The target, a DNA-binding XRE family transcriptional regulator from Bacteroidota: MLFSEKIKQLREERSMPQRLPAAELEIDTATYCKIERGDRRAKRNQVTTLSKIFKVNEEELVVLWLADQIMTLVENDKQVAAKALEIVKQNV

The starting binder, a nanobody: EVQLVESGGGLVQPGGSLTLSCAASGSVTSNDDMAWYRQAPGKKRELVAGIGFLFFTNYADSVKGRFTISRDNAKNSVYLQMNSLRAEDTAVYYCAVHTYARPFKYHWGQGTLVTVSS

A model of the two together, with the target as the first chain:
């Protein structure tokens, strides 16, 4: 998952243990670990908090967070997903 | 496959300027992040400047106001303008690209040496 891999990269670049962002998000470290693995989707307000913790642009994180959700939505219909996304792109 | 070609390193006096360039080729797109890192002798590699796919930039505190990162998506290139160089800026500078097309990973250049000495 794009968001999860980005968040892991940002934390590791800063030599930050998982317990630190977990504490700031007010969740336990096990729940944070699931978010970093892509096993749990971060809530939208958690994306904002993570952008502040890591001091990176929130909008770039939101793009990845949205992309992950779209990929999950279409994972069982991949053969038509590309066409659906073409239609969406024309309307946004 | 991603290939990164760095140029622009060299020897410069304190207070001088250099421009680093990195041309990316292969499976790099405008949806990827680009950055410059550096590693001085005996120190860990550190982020110098990054520029994301929406053109938002971030800088290490030690270079803010002196360095400017930019990208040219038509050329798949990233640049680092380094002004007011100091001895502590001496390091090997690495171009990096984080691709978001599969596989999701960092790609690194081989580095270009910048030496600031009086």
């Amino acid at each position: 998952m794009l968001f999860s891999e980005k968040i892991k990269q940002l934390r590791e670049e800063r030599s930050m243990p998982q317990r630190l962002p977990a504490a700031e998000l007010e969740i336990d470290t096990a729940t944070y670990c699931k978010i970093e693995r892509g096993d749990r989707r971060a809530k939208r307000n958690q994306v904002t908090t993570l952008s502040k913790i890591f001091k990176v642009n929130e909008e770039e994180l939101v793009v990845l967070w949205l992309a992950d959700q779209i990929m999950t939505l279409v994972e069982n219909d991949k053969q038509v997903a590309a066409k659906a996304l073409e239609i969406v792109k024309q309307n946004v | 496959e991603v290939q990164l070609v760095e140029s622009g390193g060299g020897l410069v006096q304190p207070g001088g300027s250099l421009t680093l360039s990195c041309a990316a080729s292969g499976s790099v797109t405008s949806n990827d992040d680009m950055a410059w890192y550096r590693q001085a002798p005996g120190k860990k590699r550190e982020l110098v400047a990054g520029i994301g796919f929406l053109f938002f930039t971030n800088y290490a505190d030690s270079v803010k106001g002196r360095f400017t990162i930019s990208r040219d998506n038509a050329k798949n290139s990233v640049y680092l303008q380094m002004n007011s160089l100091r001895a502590e800026d001496t390091a090997v500078y690495y171009c990096a690209v984080h691709t978001y097309a599969r596989p999701f990973k960092y790609h690194w250049g081989q580095g270009t040496l910048v030496t600031v000495s009086s």

Nothing here is measured in a lab: every structure and every effect is a computer prediction. Numbering runs sequentially along each chain, without an antibody scheme.

The site is mostly helical. One stretch of the target offers Leu2, Glu5, Lys6, Gln9 and Glu13, which meet the binder's Asp33 in CDR1, Tyr37 in the framework, and Tyr100, Phe104 and Tyr106 in CDR3. The other offers Glu59, Glu60, Val63, Leu64 and the loop residue Asn57, and mainly meets the binder's Phe53, Leu54 and Phe56 in CDR2. Each design is compared with the parent sequence, the best one so far.

## Design 1: F56S

The binder bearing F56S is predicted to engage the target more tightly than the parent sequence does. Phe56 lies against the target's Asn57 and Glu60; serine still touches Asn57 and hydrogen-bonds to Glu60. A small hydroxyl probably suits this polar surface better than a ring. The edit is kept.

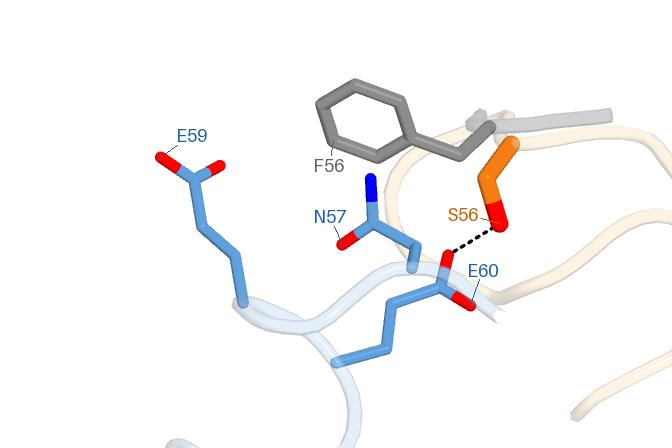
F56S, with the old side chain gray, the new one orange, and target Asn57, Glu59 and Glu60 blue. Throughout, dashed lines are the polar contacts of just the one model drawn; a bond that most other predictions lack is treated as absent in the text.

## Design 2: G52N

What G52N does to predicted binding is weaken it. In CDR2, Gly52 only grazes target Glu60, whereas asparagine hydrogen-bonds to it. However, binder Phe53 and Leu54 lose their backbone hydrogen bonds to that glutamate, suggesting that the added side chain disrupts a better arrangement. Glycine stays.

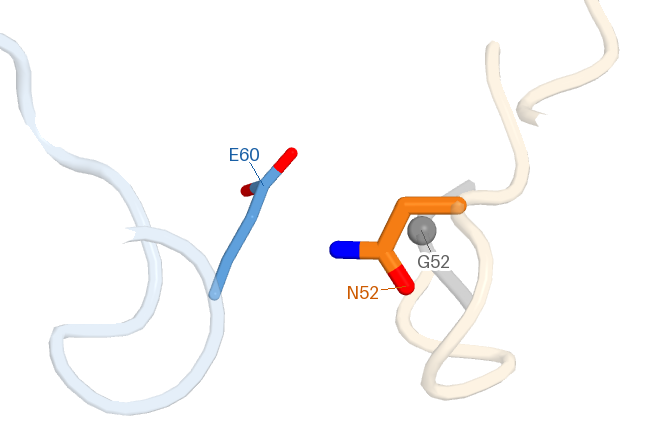
G52N beside target Glu60.

## Design 3: L54F+S56K+R102I

Bottom line on L54F+S56K+R102I: far poorer predicted binding. In the parent sequence, Leu54 and Ser56 both hold target Glu60, while Arg102 in CDR3 hardly reaches the target. The variant cannot be placed reliably, so contacts offer no explanation and no single edit takes the blame. All three are dropped.

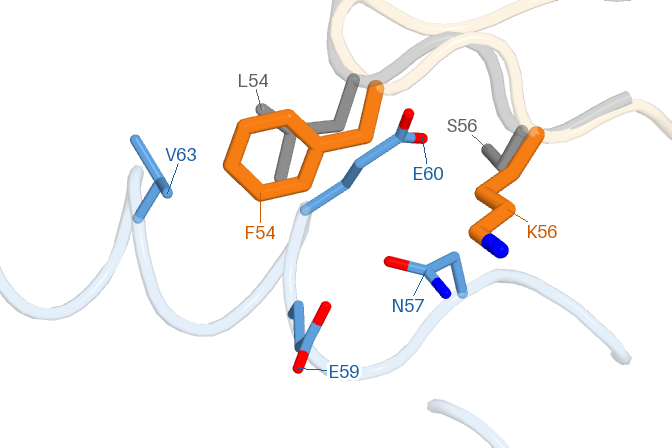
L54F and S56K with target Asn57, Glu59, Glu60 and Val63.

## Design 4: H98D

With H98D, the binder is expected to hold the target less tightly than the parent sequence does. His98 in CDR3 just brushes target Gln9. Aspartate forms a salt bridge with target Lys6, but binder Tyr106 loses its hydrogen bonds to target Gln9 and Glu13. Binder Asp33 already pairs with that lysine, so a second acid may add little. The edit is dropped.

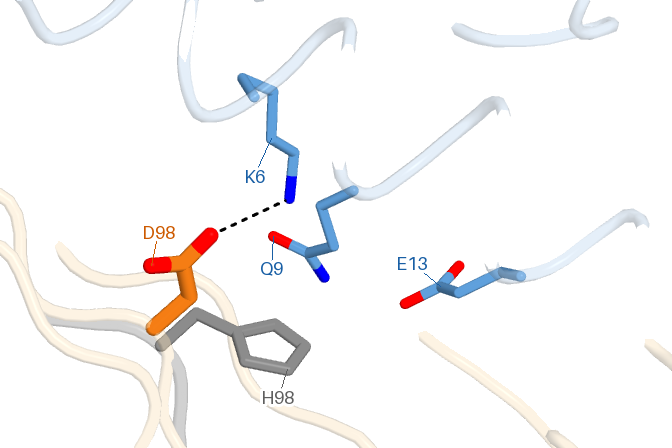
H98D near target Lys6, Gln9 and Glu13.

## Design 5: F55G

F55G leaves modelled binding about as it is. Phe55 in CDR2 scarcely meets target Glu60, and glycine makes a backbone hydrogen bond to it. The ring appears dispensable, but with no clear gain the parent sequence stands.

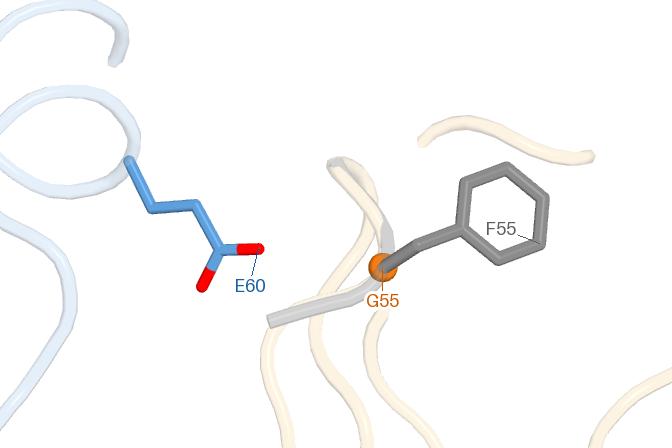
F55G beside target Glu60.

## Design 6: H98N

The verdict on H98N: improved predicted binding. Asparagine turns histidine's marginal contact with target Gln9 into a hydrogen bond, and binder Tyr100 and Phe104 settle against target Lys6. Some contacts go, including binder Tyr37's bond to target Glu13. A compact, neutral side chain seems to fit here better than the similarly sized acid. The edit carries forward.

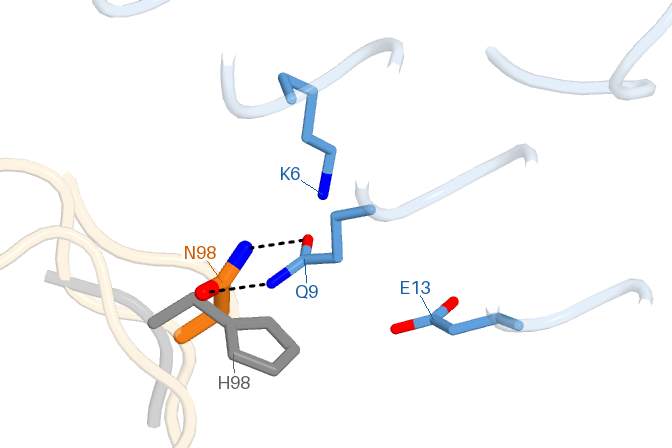
H98N near target Lys6, Gln9 and Glu13.

## Design 7: L54R

The L54R binder is predicted to engage far less tightly than the parent sequence. Leu54 rests on target Glu59 and Glu60. Arginine keeps these contacts and adds a salt bridge to Glu59, yet binder Phe53 comes off target Leu64. An exposed ion pair may be poor compensation for lost hydrophobic contact. Leucine stays.

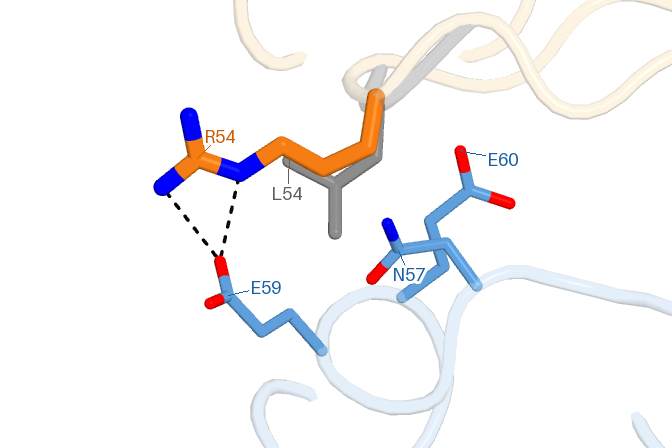
L54R with target Asn57, Glu59 and Glu60, the old binder overlaid on the new pose.

## Design 8: P103G

What P103G does to computed binding is strengthen it. Pro103 in CDR3 has no steady target contact, and glycine only skims target Leu2, so the effect is probably indirect, through a freer backbone. Binder Tyr37 regains target Glu13 as binder Tyr106 loses its bond there, and binder Tyr100 trades target Lys6 for Leu2. The edit is kept.

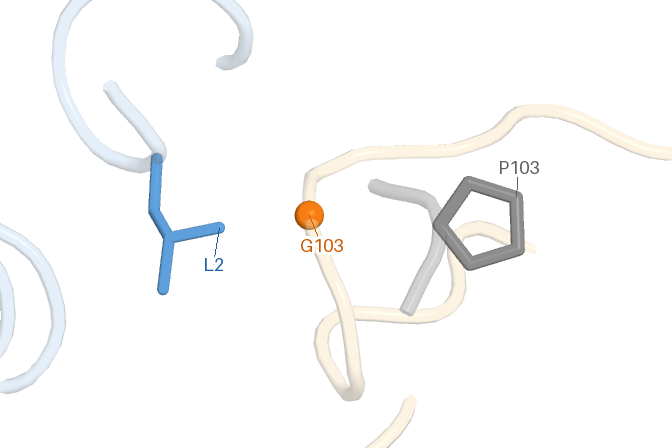
P103G near target Leu2, the old binder overlaid on the new pose.

## Design 9: L54K

Bottom line on L54K: much poorer predicted binding. Like arginine, lysine retains leucine's contacts and forms a salt bridge with target Glu59, and again binder Phe53 loses target Leu64. The repetition supports the inference that leucine helps seat the neighbouring ring. The edit is dropped.

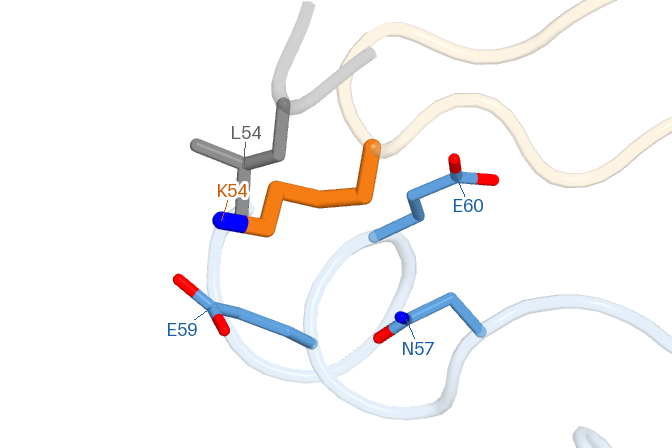
L54K with target Asn57, Glu59 and Glu60.

## Design 10: S56R+G103L+Y106L

The binder bearing S56R+G103L+Y106L is modelled as engaging less tightly than the parent sequence. Arg56 gains a salt bridge to target Glu59 but gives up serine's side-chain hydrogen bond to Glu60. Binder positions 103 and 106 make only glancing contact before and after. The lost bond may matter, though the edits cannot be separated here. None is kept.

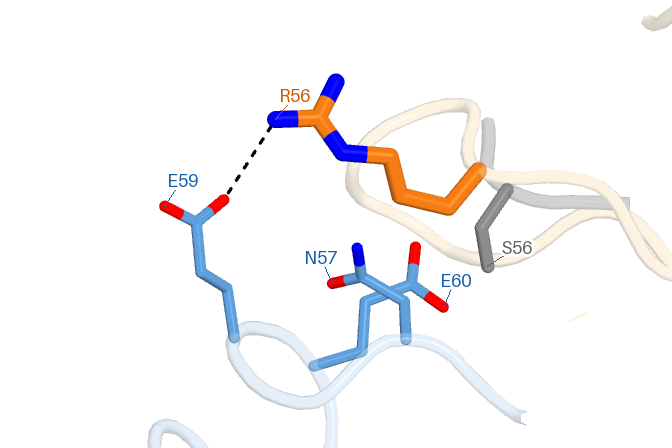
S56R with target Asn57, Glu59 and Glu60.

## Design 11: Y100R

Y100R weakens predicted binding. Tyr100 spans both stretches of the site by contacting target Leu2 and Leu64. Arginine keeps Leu2 and pairs with target Glu5 but leaves Leu64, and binder Tyr37 loses target Glu13. An aromatic ring probably covers the two leucines better than a charged chain can. Tyrosine stays.

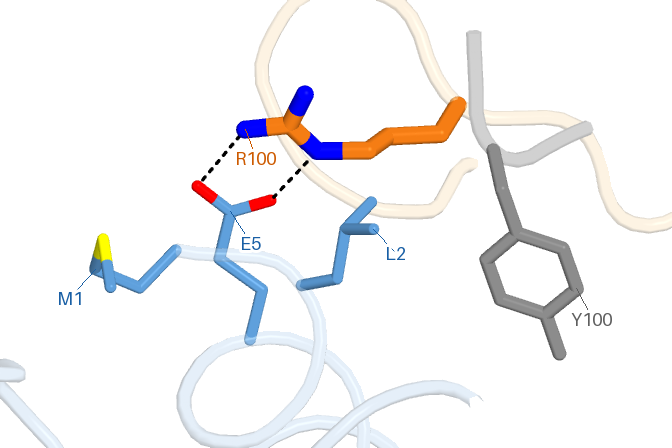
Y100R with target Met1, Leu2 and Glu5, the old binder overlaid on the new pose.

## Design 12: F104H

The result for F104H: poorer computed binding. Phe104 lies along target Glu5 and Lys6. Histidine touches target Leu2, Glu5 and Gln9 and hydrogen-bonds to Gln9, but no longer covers Lys6. The carbon stems of these polar residues may prefer a nonpolar partner. The edit is dropped.

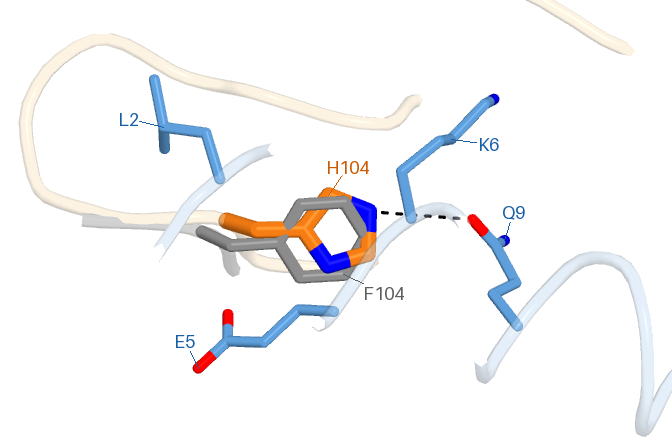
F104H among target Leu2, Glu5, Lys6 and Gln9.

## Design 13: N98L+F104M+Y106F

With N98L+F104M+Y106F, the binder is expected to engage more tightly than the parent sequence does. Leu98 exchanges asparagine's hydrogen bond to target Gln9 for packing against Lys6. Met104 keeps target Glu5 and Lys6 and adds Gln9, where Phe106 also sits more closely than tyrosine does. Binder Tyr100 regains its hydrogen bond to target Lys6. Nonpolar cover along this helix plausibly helps, but the credit belongs to the set. All three carry forward.

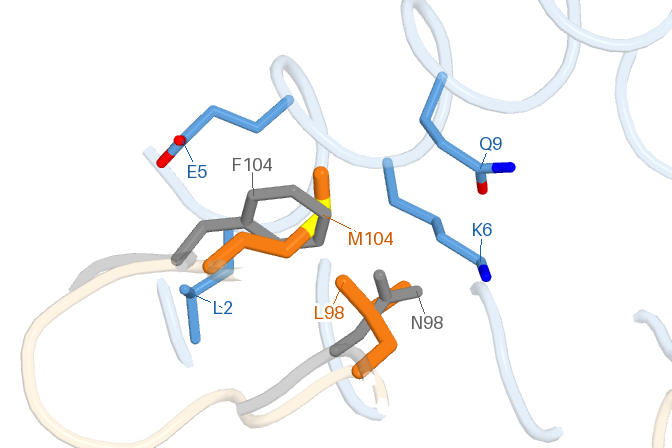
F104M and N98L among target Leu2, Glu5, Lys6 and Gln9.

## Design 14: S56K

What S56K does to modelled binding is weaken it. Lysine keeps the contact with target Asn57 and the backbone bond to Glu60, but loses serine's side-chain hydrogen bond and forms no salt bridge. A short, well-placed donor seems worth more here than positive charge. Serine stays.

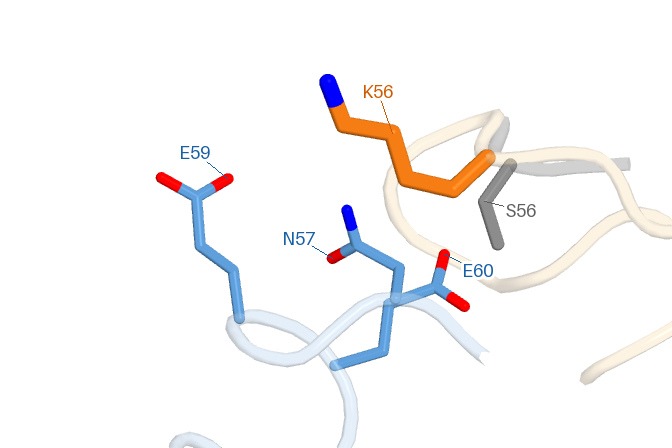
S56K with target Asn57, Glu59 and Glu60.

## Design 15: D33Y

Bottom line on D33Y: far poorer predicted binding. Asp33 forms a salt bridge with target Lys6, although it also sits near the like charge of target Glu60. The tyrosine variant yields no trustworthy complex, so either lost charge or added bulk could be responsible. The edit is dropped.

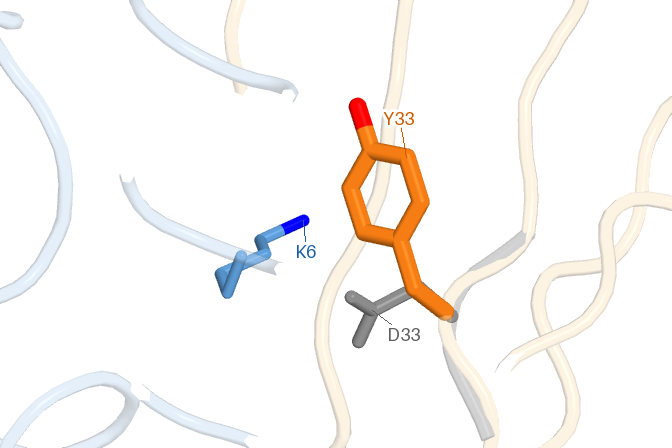
D33Y near target Lys6, the variant overlaid on the earlier design's pose.

## Design 16: D33V

The binder bearing D33V is predicted to engage far less tightly than the parent sequence, and again its placement is uncertain. Valine is much smaller than tyrosine, so the likelier shared cause is loss of the salt bridge to target Lys6. Aspartate stays.

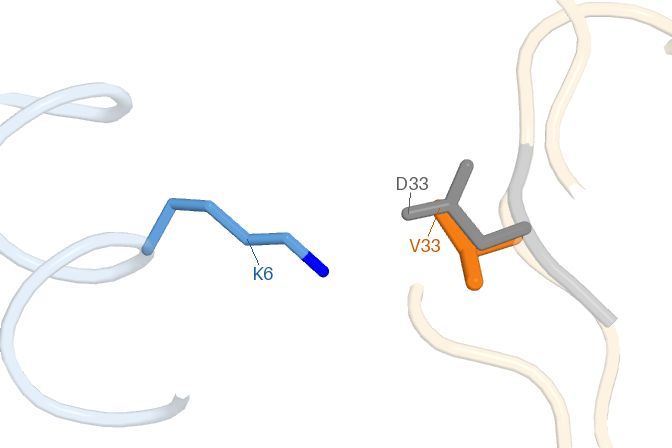
D33V near target Lys6, the variant overlaid on the earlier design's pose.

## What the target wants

The best of the series is design 13, which carries F56S+N98L+P103G+F104M+Y106F. Its interface is modelled with confidence, and its predicted binding is far better than that of the start.

Its sequence: EVQLVESGGGLVQPGGSLTLSCAASGSVTSNDDMAWYRQAPGKKRELVAGIGFLFSTNYADSVKGRFTISRDNAKNSVYLQMNSLRAEDTAVYYCAVLTYARGMKFHWGQGTLVTVSS

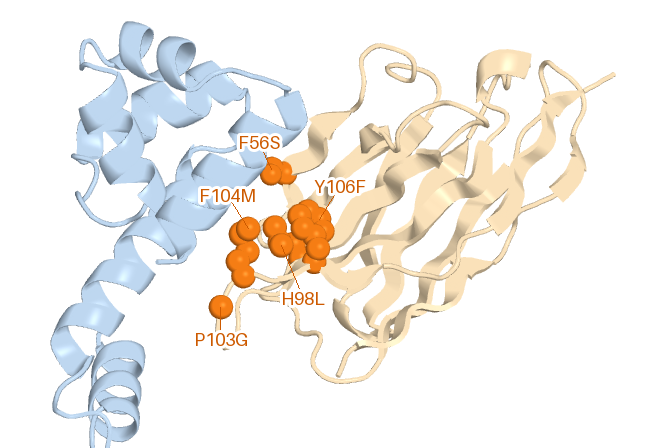
The final complex, with the target pale blue, the binder pale orange, and side chains that differ from the start as orange spheres.

The predictions favor an acidic anchor at binder position 33, facing target Lys6. Around target Glu60, they favor a CDR2 that supplies backbone hydrogen bonds, with glycine at 52, leucine at 54 and a small hydroxyl at 56, while binder Phe53 covers target Val63 and Leu64.

In CDR3, they favor tyrosine at 100 across target Leu2 and Leu64, and glycine over proline at 103. Nonpolar residues at 98, 104 and 106, taken as a set, suit the target's Glu5, Lys6 and Gln9, and binder Tyr37 completes the interface at target Glu13.

They argue against removing binder Asp33, putting an acid at 98 or histidine at 104, and placing long, positive side chains at 54, 56 or 100. Although the site is rich in glutamate, every design that adds lysine or arginine is predicted to bind worse, even when a new salt bridge forms.